# A Nanobody Against a PD-(D/E)XK Nuclease Family Protein, Round by Round

Our target was a PD-(D/E)XK nuclease family protein from Sphingomonadales.

Target sequence: MSESPTKYRLSKSKIAAFEHCPRRLWLQVHRRHVGQFDPETLARFQFGHQVGHKALLAHPDGIMVDALPDMQAAIDRTTQLLAMAKPRPIFEATFLHDNVLCRVDILEPDGEGGWRAIEVKASPRVKPYQLADIATQVWIMRSCGVTISQAVIRHLESAPDWRRPDIAVVRFQDADVTRSMRRQLARRPNVAADANVSIRGAEVFRDTGEHCHKPFACEFRRYCALAQRAPLLAVLDAAVAGVTH

Starting nanobody, numbered sequentially along the chain: QVQLQQSGGGLVQAGGSLRLSCAASGRTDFIFTYGWFRQAPGKEREFVGGIKWLSGSTTYADSVRGRFTISRDDAKATVYLQMNSLKPEDTAVYYCATNLDIDSGLWREDFEIWGQGTQVTVSS

Co-folded model of the target and the binder:
């Protein structure tokens, strides 16, 4: 029986943060308070939630997995829904494998006893990092014994006005990425293993660079600029302790 | 360094209403979920309802659905629990809670920061 304390639990988004920058994951787990989200980033998160909700409307017979009372209940509910004699689409289907949690946007019956995984993205086209994201989900689901026949990215047909995004005009296009995610799928066990080791170890340092701004601004970029080679808090704590006995 | 300060509560007759408040202080730009819990004497703490800050979506326990409403005031970093049609079985200490992780849901184990608790007593 392994324990996975909530603080050290990984998720699809934390695996993505690890692949973006190993230091980003470590800081998210151990020092999230030193991060800083720009208002633009928070607005994009809000729009992304609206997009995700709108994408569900294509599946009127879908069943949402409730967030009650805990993670195990969500996993158990997902298992029940997967075993239904007459399967229906599942929203937020919840799985855990190797300490990596995922909540799948849409899991749709394929009509042949398997499932089509659909990941919703608020972007006008498939991006390379999204292939890794859905590959993480498929790896977890298959490791839990689910037959996944197809992996789909549901994305925006066209770029929104990012200054004033309007959910009312959002339309979707589905891209089958089952084949194109294969390389990322093969990497998932090793990436997850490395991420699990990282969150239990010392801070992982990395020089600042273009990755701190692309594909989006890292919430820790300002902290890391001040603490490139050593923990800033440890340096500051040592200086304060020397001054304020 | 998020701290939660609760207010409201007290004694009310069955059928009455109360509004609980939960004001956050400190680095509130990292608050992504709020939850309301309650604990009656001799019982385990149970989920009442919650709100995700980014989406505004709310979730309620079956025992309070339709009677309780969660709302928020982003400018004051405050979450409210409006309790209507109160019953004696709603008597409990009510707690607000939050989690600073963007991945957090409304699961009990996700909440790390807790308010001090507010007594609500519903007399028959």
């Amino acid at each position: 029986m392994s324990e996975s304390p909530t603080k050290y639990r990984l998720s699809k988004s934390k695996i993505a943060a690890f692949e973006h920058c190993p230091r980003r994951l470590w800081l998210q787990v151990h020092r999230r308070h030193v991060g800083q989200f720009d208002p633009e980033t928070l607005a994009r998160f809000q729009f992304g939630h609206q997009v995700g909700h709108k994408a569900l409307l294509a599946h009127p017979d879908g069943i949402m997995v409730d967030a009650l009372p805990d993670m195990q209940a969500a996993i158990d509910r997902t298992t029940q829904l997967l075993a239904m004699a007459k399967p229906r689409p599942i929203f937020e289907a919840t799985f855990l494998h190797d300490n990596v949690l995922c909540r799948v946007d849409i899991l749709e019956p394929d009509g042949e006893g398997g499932w089509r995984a659909i990941e919703v993205k608020a972007s006008p086209r498939v991006k390379p990092y999204q292939l890794a994201d859905i590959a993480t989900q498929v790896w977890i689901m298959r490791s839990c014994g689910v037959t996944i026949s197809q992996a789909v990215i549901r994305h925006l047909e066209s770029a929104p006005d990012w200054r004033r995004p309007d959910i009312a005009v959002v339309r979707f296009q589905d891209a089958d990425v089952t084949r194109s995610m294969r390389r990322q799928l093969a990497r998932r066990p090793n990436v997850a293993a490395d991420a699990n080791v990282s969150i239990r170890g010392a801070e992982v340092f990395r020089d600042t660079g273009e990755h701190c701004h692309k594909p989006f601004a890292c919430e820790f970029r300002r902290y890391c600029a001040l603490a490139q080679r050593a923990p800033l808090l440890a340096v500051l704590d040592a200086a304060v302790a020397g001054v304020t006995h | 360094q998020v701290q939660l300060q609760q207010s409201g509560g007290g004694l009310v007759q069955a059928g009455g209403s109360l509004r609980l408040s939960c004001a956050a202080s400190g680095r509130t730009d990292f608050i992504f979920t709020y939850g309301w819990f309650r604990q009656a004497p001799g019982k385990e703490r149970e989920f009442v309802g919650g709100i995700k800050w980014l989406s505004g979506s709310t979730t309620y326990a079956d025992s309070v659905r339709g009677r309780f409403t969660i709302s928020r005031d982003d400018a004051k970093a405050t979450v409210y629990l409006q309790m209507n049609s109160l019953k004696p079985e709603d008597t409990a200490v009510y707690y607000c809670a939050t989690n600073l992780d963007i991945d957090s849901g409304l699961w009990r184990e996700d909440f790390e920061i807790w308010g001090q608790g507010t007594q609500v007593t519903v007399s028959s």

Every structure and every outcome here was computed, not measured: a structure prediction model scored each interface, and we compared those scores.

1. Round one was Arg27Ser, in CDR1. Following Arg27Ser, the modelled binder–target complex showed unchanged binding. In the starting design, which was our first template, the Arg27 side chain hydrogen-bonded to the backbone of the target's His33 and Gly35. Ser27 was much shorter and kept only a slight touch on His33. My inference is that those hydrogen bonds added little to the predicted binding. The template stayed as it was, with Arg27 in place.

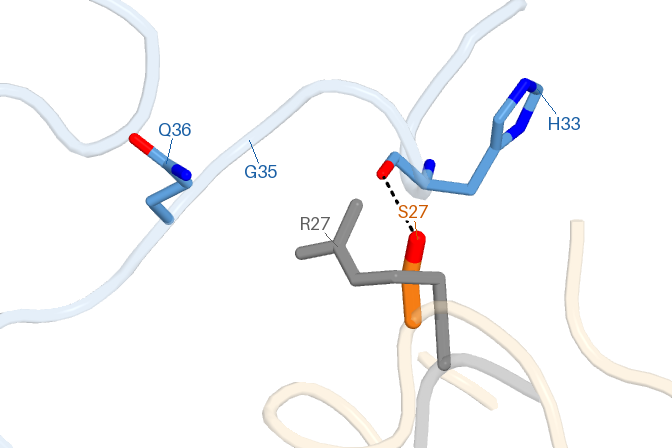
Close-up of Arg27Ser, with the old side chain in gray, the new one in orange and the target's His33, Gly35 and Gln36 in blue. Throughout, dashed lines are the polar contacts of just the one model drawn; the description keeps to bonds found in a majority of the models.

2. Next came Trp107Val, in CDR3. Binding to the target was what we examined for this variant, and the predicted result was a large loss relative to the template. The Trp107 side chain had hydrogen-bonded to the backbone of the target's Ala67, and it had packed against Asp70, Met71, Ala74, Thr94, Leu101 and Arg103. With Val107 the model found no placement it could trust, so we had no new contacts to read. Valine is smaller, has no aromatic ring and cannot make a side-chain hydrogen bond, which probably left much of that surface uncovered. Trp107 stayed.

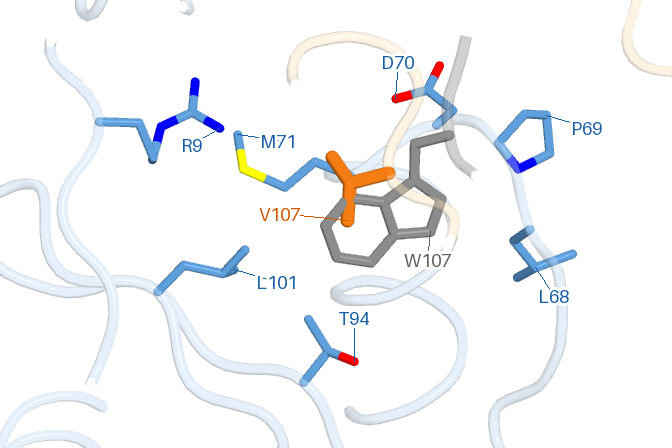
Close-up of Trp107Val, with the target's Arg9, Leu68, Pro69, Asp70, Met71, Thr94 and Leu101.

3. Round three joined two changes, Asp29Tyr/Asp103Gly. Per the model, binding after this pair, relative to the template, moved sharply downward. Asp29, in CDR1, had only grazed the target's Phe37. Asp103, in CDR3, had been far busier: it hydrogen-bonded to Ser11 and Ser13, formed a salt bridge with Lys14, and used its backbone to hydrogen-bond to the target's Arg103. The variant gave no dependable pose. Glycine has no side chain to offer Lys14 a negative charge, so that loss may have contributed, but the two changes were never separated. Neither was kept.

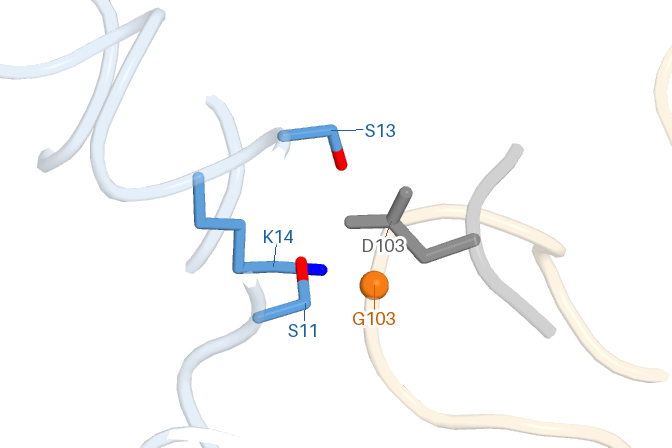
Close-up of Asp103Gly, laid onto the earlier design's pose, with the target's Ser11, Ser13 and Lys14.

4. Then Glu109Met, again in CDR3. For Glu109Met, the model expected binding to fall, and by a wide margin. Glu109 had formed a salt bridge with the target's Arg9, while its backbone hydrogen-bonded to Thr6. For Met109 no reliable pose emerged. Methionine carries no charge, so it could not have replaced the salt bridge to Arg9, and that is a likely part of the drop. Glu109 remained in the template.

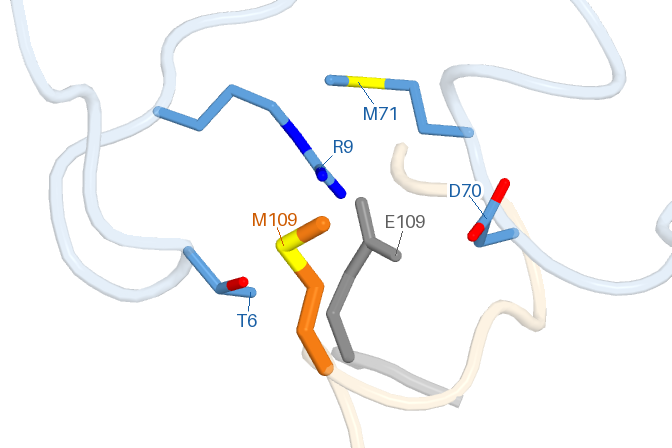
Close-up of Glu109Met, laid onto the earlier design's pose, with the target's Thr6, Arg9, Asp70 and Met71.

5. Round five was Phe30Leu, in CDR1. The predicted affinity conferred by Phe30Leu exceeded that of the template. Phe30 had packed on the target's Gly35, Gln36 and Phe37; Leu30 packed on His33 instead. Away from the change, Trp107 picked up packing on the target's Arg9. A smaller hydrophobic side chain may simply have suited this spot better, though the contacts alone do not establish that. Leu30 was carried forward, and this variant became the new template.

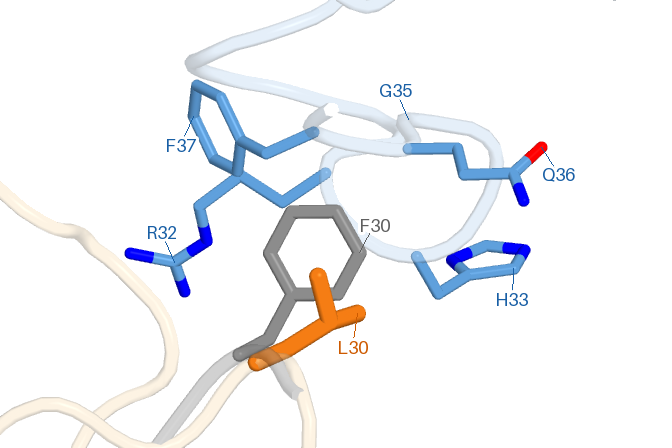
Close-up of Phe30Leu, with the target's Arg32, His33, Gly35, Gln36 and Phe37.

6. On that template we had Thr33Ala/Trp107Phe. Following the pair, the modelled complex showed essentially unchanged binding. Residue 33, in CDR1, had no steady target contact as threonine or as alanine. Phe107 still packed on the target's Asp70, Met71, Ala74, Leu101 and Arg103, and added Leu68. It gave up Arg9, Ala67 and Thr94, along with the hydrogen bond to the backbone of Ala67. Nearby, Arg108 lost a salt bridge with Asp70. Phenylalanine is still a large aromatic, which may be why the prediction held, although two changes were made at once. The template did not move.

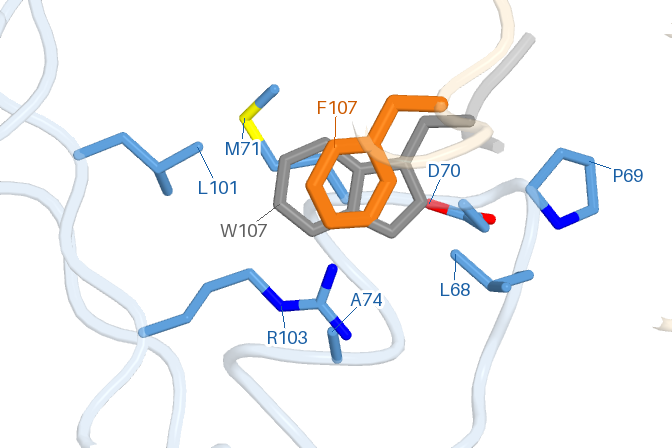
Close-up of Trp107Phe, with the target's Leu68, Pro69, Asp70, Met71, Ala74, Leu101 and Arg103.

7. Round seven took us to CDR2, with Leu54Phe. Binding was again what we examined, and the predicted result was a loss relative to the template. Leu54 had packed on the target's Phe45, Gln46 and His49. Phe54 kept all three and added Leu42. Elsewhere, though, the binder's Phe32 lost its packing on Leu42, and Trp107 lost its hydrogen bond to the backbone of Ala67. So the new residue gained contact while its neighbors gave some up; perhaps the bulkier ring was harder to accommodate. Leu54 stayed.

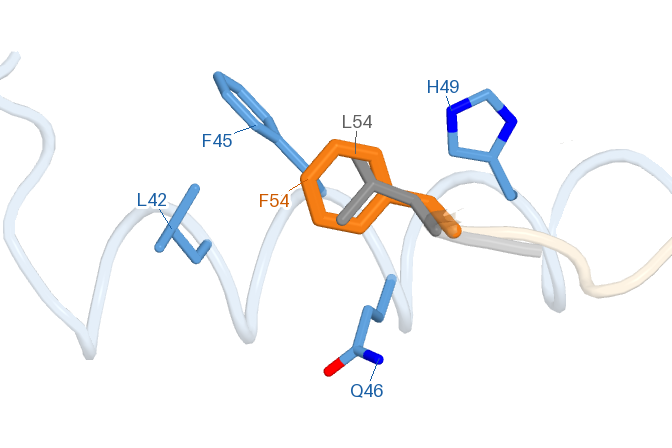
Close-up of Leu54Phe, with the target's Leu42, Phe45, Gln46 and His49.

8. The same position came up again, as Leu54Arg. Per the model, binding relative to the template moved downward. Arg54 packed only on the target's Leu42, and the contacts with Phe45, Gln46 and His49 were gone. Phe32 gained packing on Phe45, while Trp107 lost Arg9 and Arg108 lost its salt bridge with Asp70. A charged side chain had replaced a hydrophobic one without finding an acidic partner, which plausibly explains the fall. The template kept Leu54.

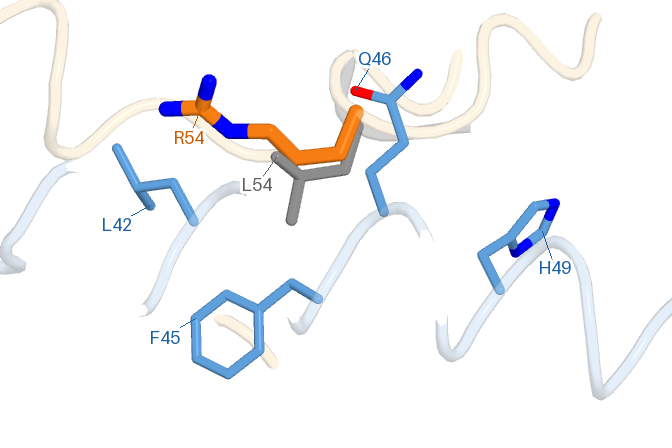
Close-up of Leu54Arg, with the target's Leu42, Phe45, Gln46 and His49.

9. Round nine was another pair, Phe32Arg/Asp101Pro. For this variant, the model expected binding to fall a long way. The binder's Phe32, in CDR1, had packed on the target's Phe37 and Leu42. Asp101, in CDR3, had formed salt bridges with the target's Lys14 and Arg32. No trustworthy pose came back. The pair swapped a hydrophobic side chain for a positive charge and removed a negative charge that faced two basic residues. Either could have hurt, and we cannot say how much each did. Both were dropped.

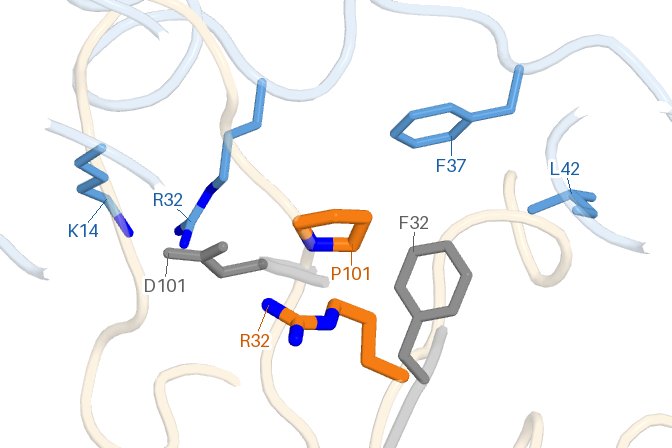
Close-up of Phe32Arg/Asp101Pro, laid onto the earlier design's pose, with the target's Lys14, Arg32, Phe37 and Leu42.

10. Then Glu112Gln, late in CDR3. The predicted affinity conferred by Glu112Gln roughly equaled that of the template. Glu112 had bridged to the target's Arg32 in the starting design, but in the current template it had no steady contact, and Gln112 had none either. Elsewhere, Asp101 lost its packing on the target's Arg32, and Trp107 lost its hydrogen bond to the backbone of Ala67. With no steady partner at stake, removing the charge probably cost little. Glu112 stayed.

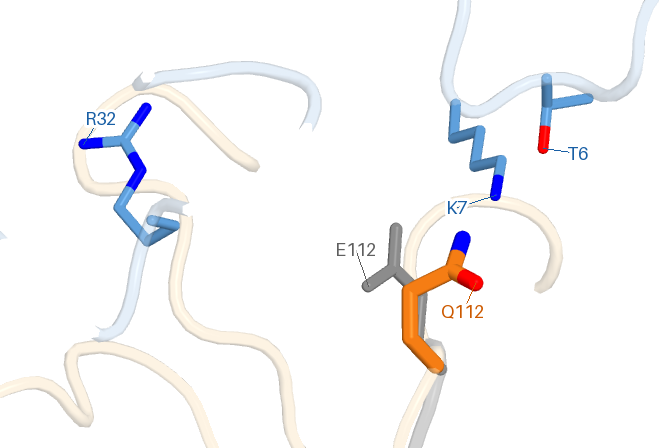
Close-up of Glu112Gln, with the target's Thr6, Lys7 and Arg32.

11. Back to CDR2 for Leu54Tyr. Following this change, the modelled binder–target complex showed impaired binding. Tyr54 packed on the target's Leu42 and Gln46, and its backbone hydrogen-bonded to Gln46, but the packing on Phe45 and His49 was lost. Around it, Phe32 traded Leu42 for Phe45, and Phe47 traded Leu68 for Ala67. Tyrosine is larger and more polar than leucine, and that may have suited this hydrophobic contact less well. The template again kept Leu54.

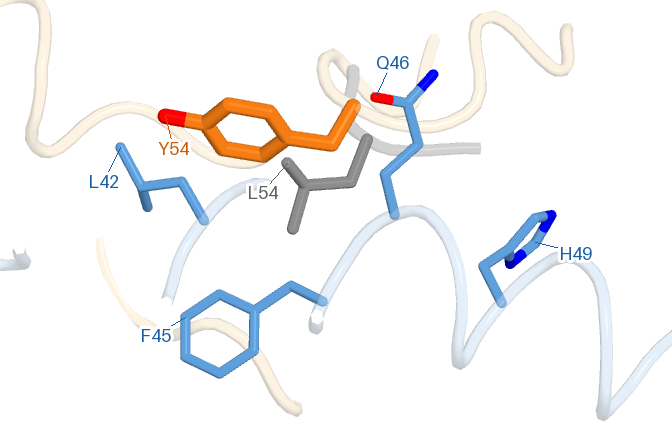
Close-up of Leu54Tyr, with the target's Leu42, Phe45, Gln46 and His49.

12. Round twelve paired Ser57Arg, in CDR2, with Gly105Thr, in CDR3. Binding was examined for Ser57Arg/Gly105Thr, and the predicted result was a gain over the template. The contacts were modest. Ser57 had touched nothing steadily, and Arg57 only brushed the target's Met64. Gly105 had brushed the target's Arg103, and Thr105 brushed Arg9 as well. Meanwhile Phe32 lost Leu42, Asp101 lost its packing on Arg32, and Trp107 lost its hydrogen bond to Ala67's backbone. These contacts do not explain the gain, and we cannot divide the credit. Both changes were carried forward together, alongside Leu30, as the new template.

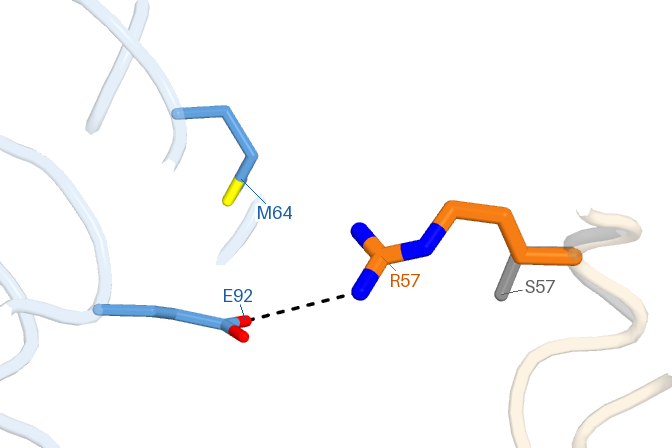
Close-up of Ser57Arg, with the target's Met64 and Glu92.

13. Now Trp107Phe, this time alone. Per the model, binding relative to the template moved neither up nor down by any clear amount. Trp107 had packed on the target's Arg9, Asp70, Met71, Ala74, Thr94, Leu101 and Arg103; Phe107 kept Asp70, Met71, Ala74 and Arg103. Glu109 lost its salt bridge with Arg9, but its side chain gained a hydrogen bond to the backbone of Met71. The retained aromatic ring may have been enough to hold the prediction level. Trp107 remained in the template.

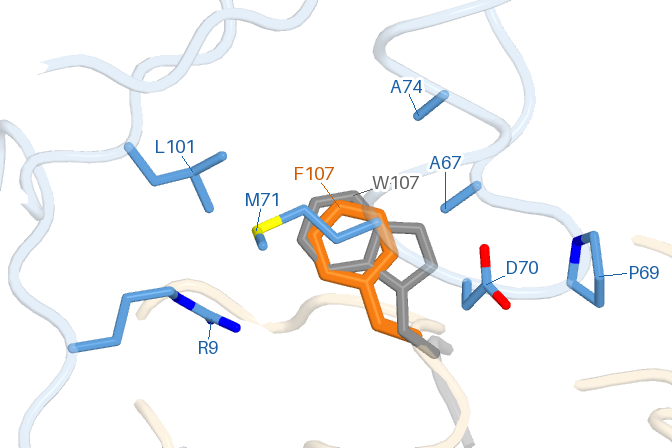
Close-up of Trp107Phe, with the target's Arg9, Ala67, Pro69, Asp70, Met71, Ala74 and Leu101.

14. Round fourteen was Ser55Arg/Trp107Val. For this pair, the model expected binding to fall heavily. Ser55, in CDR2, had packed on the target's His49, while Arg55 found no steady contact. Val107 reached only Asp70 and Met71. The whole pose shifted, and Arg108 lost its backbone-to-backbone hydrogen bond with Pro69. Valine at 107 had also fared badly alone, on the starting design, so its small side chain is a reasonable suspect. The share due to Arg55 was never isolated. Neither change was kept.

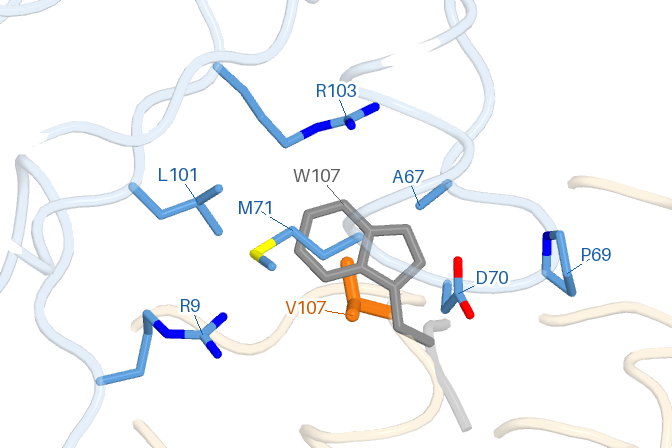
Close-up of Trp107Val, with the target's Arg9, Ala67, Pro69, Asp70, Met71, Leu101 and Arg103.

15. Next, Arg57Ser/Trp107Tyr, which put the original serine back at 57. The predicted affinity conferred by the pair about equaled that of the template. Ser57 lost the faint touch on the target's Met64. Tyr107 packed on Leu68, Asp70, Met71 and Leu101, giving up Arg9, Ala74, Thr94 and Arg103. Glu109 lost its salt bridge with Arg9, while Phe32 regained Leu42. Tyrosine, like phenylalanine, keeps an aromatic ring, which may have helped, but the pair was judged only as a pair. The template kept Arg57 and Trp107.

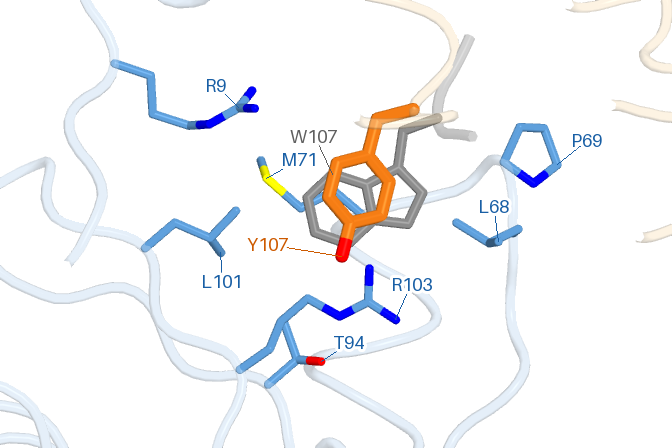
Close-up of Trp107Tyr, with the target's Arg9, Leu68, Pro69, Met71, Thr94, Leu101 and Arg103.

16. Then Asp101Gln/Trp107Phe. Following these changes, the modelled complex showed binding that was about unchanged. Asp101 had formed a salt bridge with the target's Lys14; Gln101 hydrogen-bonded to Lys14 instead and packed on Arg32. Phe107 again held Asp70, Met71, Ala74 and Arg103, and Glu109 again lost its salt bridge with Arg9. Glutamine is uncharged but polar, so it could still engage the lysine, which may be why the pair held. The template stayed put.

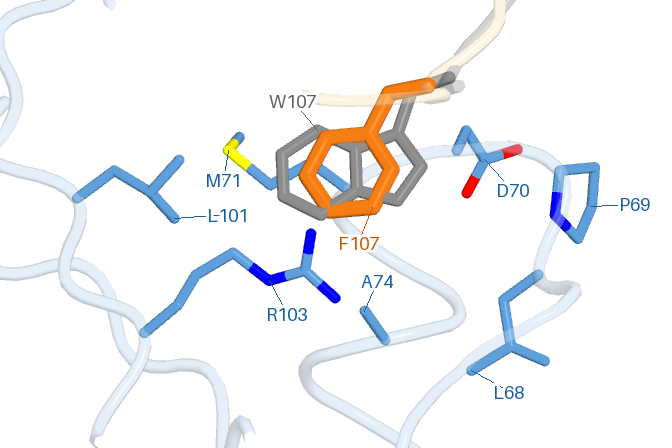
Close-up of Trp107Phe, with the target's Leu68, Pro69, Asp70, Met71, Ala74, Leu101 and Arg103.

17. Round seventeen was Ile102Pro, in CDR3. Binding was examined once more, and the predicted result was near parity with the template. Ile102 had packed on the target's Phe37 and Phe45; Pro102 only skimmed them, along with Arg32. Asp103 lost its hydrogen bond to Ser11 and its salt bridge with Lys14, and Glu112 lost its salt bridge with Arg32. In return, Leu30 gained Phe37, Phe32 gained Leu42, and Asp101 gained packing on Arg32. Those gains may have offset the losses. Ile102 stayed.

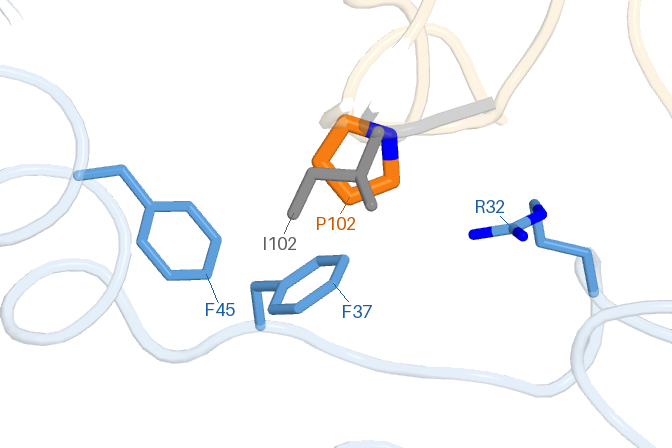
Close-up of Ile102Pro, with the target's Arg32, Phe37 and Phe45.

That was the last round. The overall best was the template from round twelve, carrying Phe30Leu, Ser57Arg and Gly105Thr, and it was predicted to bind far better than the starting design.

Final sequence: QVQLQQSGGGLVQAGGSLRLSCAASGRTDLIFTYGWFRQAPGKEREFVGGIKWLSGRTTYADSVRGRFTISRDDAKATVYLQMNSLKPEDTAVYYCATNLDIDSTLWREDFEIWGQGTQVTVSS

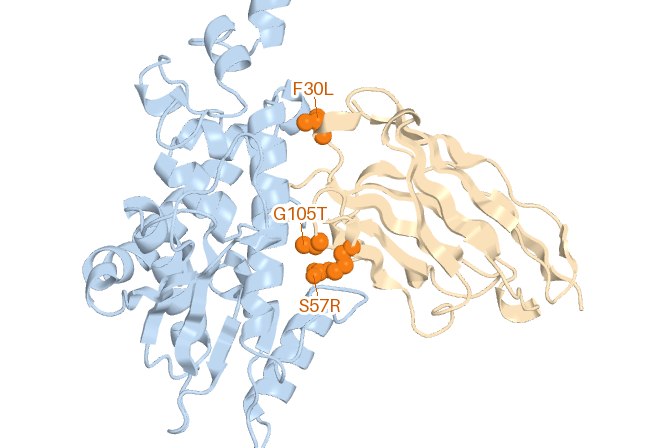
The whole final complex, with the target in pale blue, the binder in pale orange, and the side chains that differ from the start shown as orange spheres.

So what does this target want from a binder? At 107, the predictions favor a large aromatic against the surface around the target's Asp70 and Met71. Tryptophan was kept, phenylalanine held level, and tyrosine held level in a pair; valine fell far both times. At 54, they favor leucine near Phe45, Gln46 and His49, since phenylalanine, tyrosine and arginine all lost ground. At 30, leucine was preferred to phenylalanine.

The target's Arg9, Lys14 and Arg32 form a basic side that suits acidic or polar partners. Keeping Glu109 is the safer course, because methionine there was predicted to be very costly, even though its salt bridge with Arg9 could disappear in variants that held level. Asp103 also looks worth keeping, with more doubt, because its glycine swap came with a second change. At 101, glutamine was tolerated alongside Trp107Phe, while proline was tested only beside the loss of Phe32, so blame there stays shared. Arg27, Glu112 and Ile102 looked more forgiving.

Arg57 and Thr105 are favored as a pair, for reasons the contacts do not show. Above all, the predictions advise against shrinking the side chain at 107, or placing a charge at 54.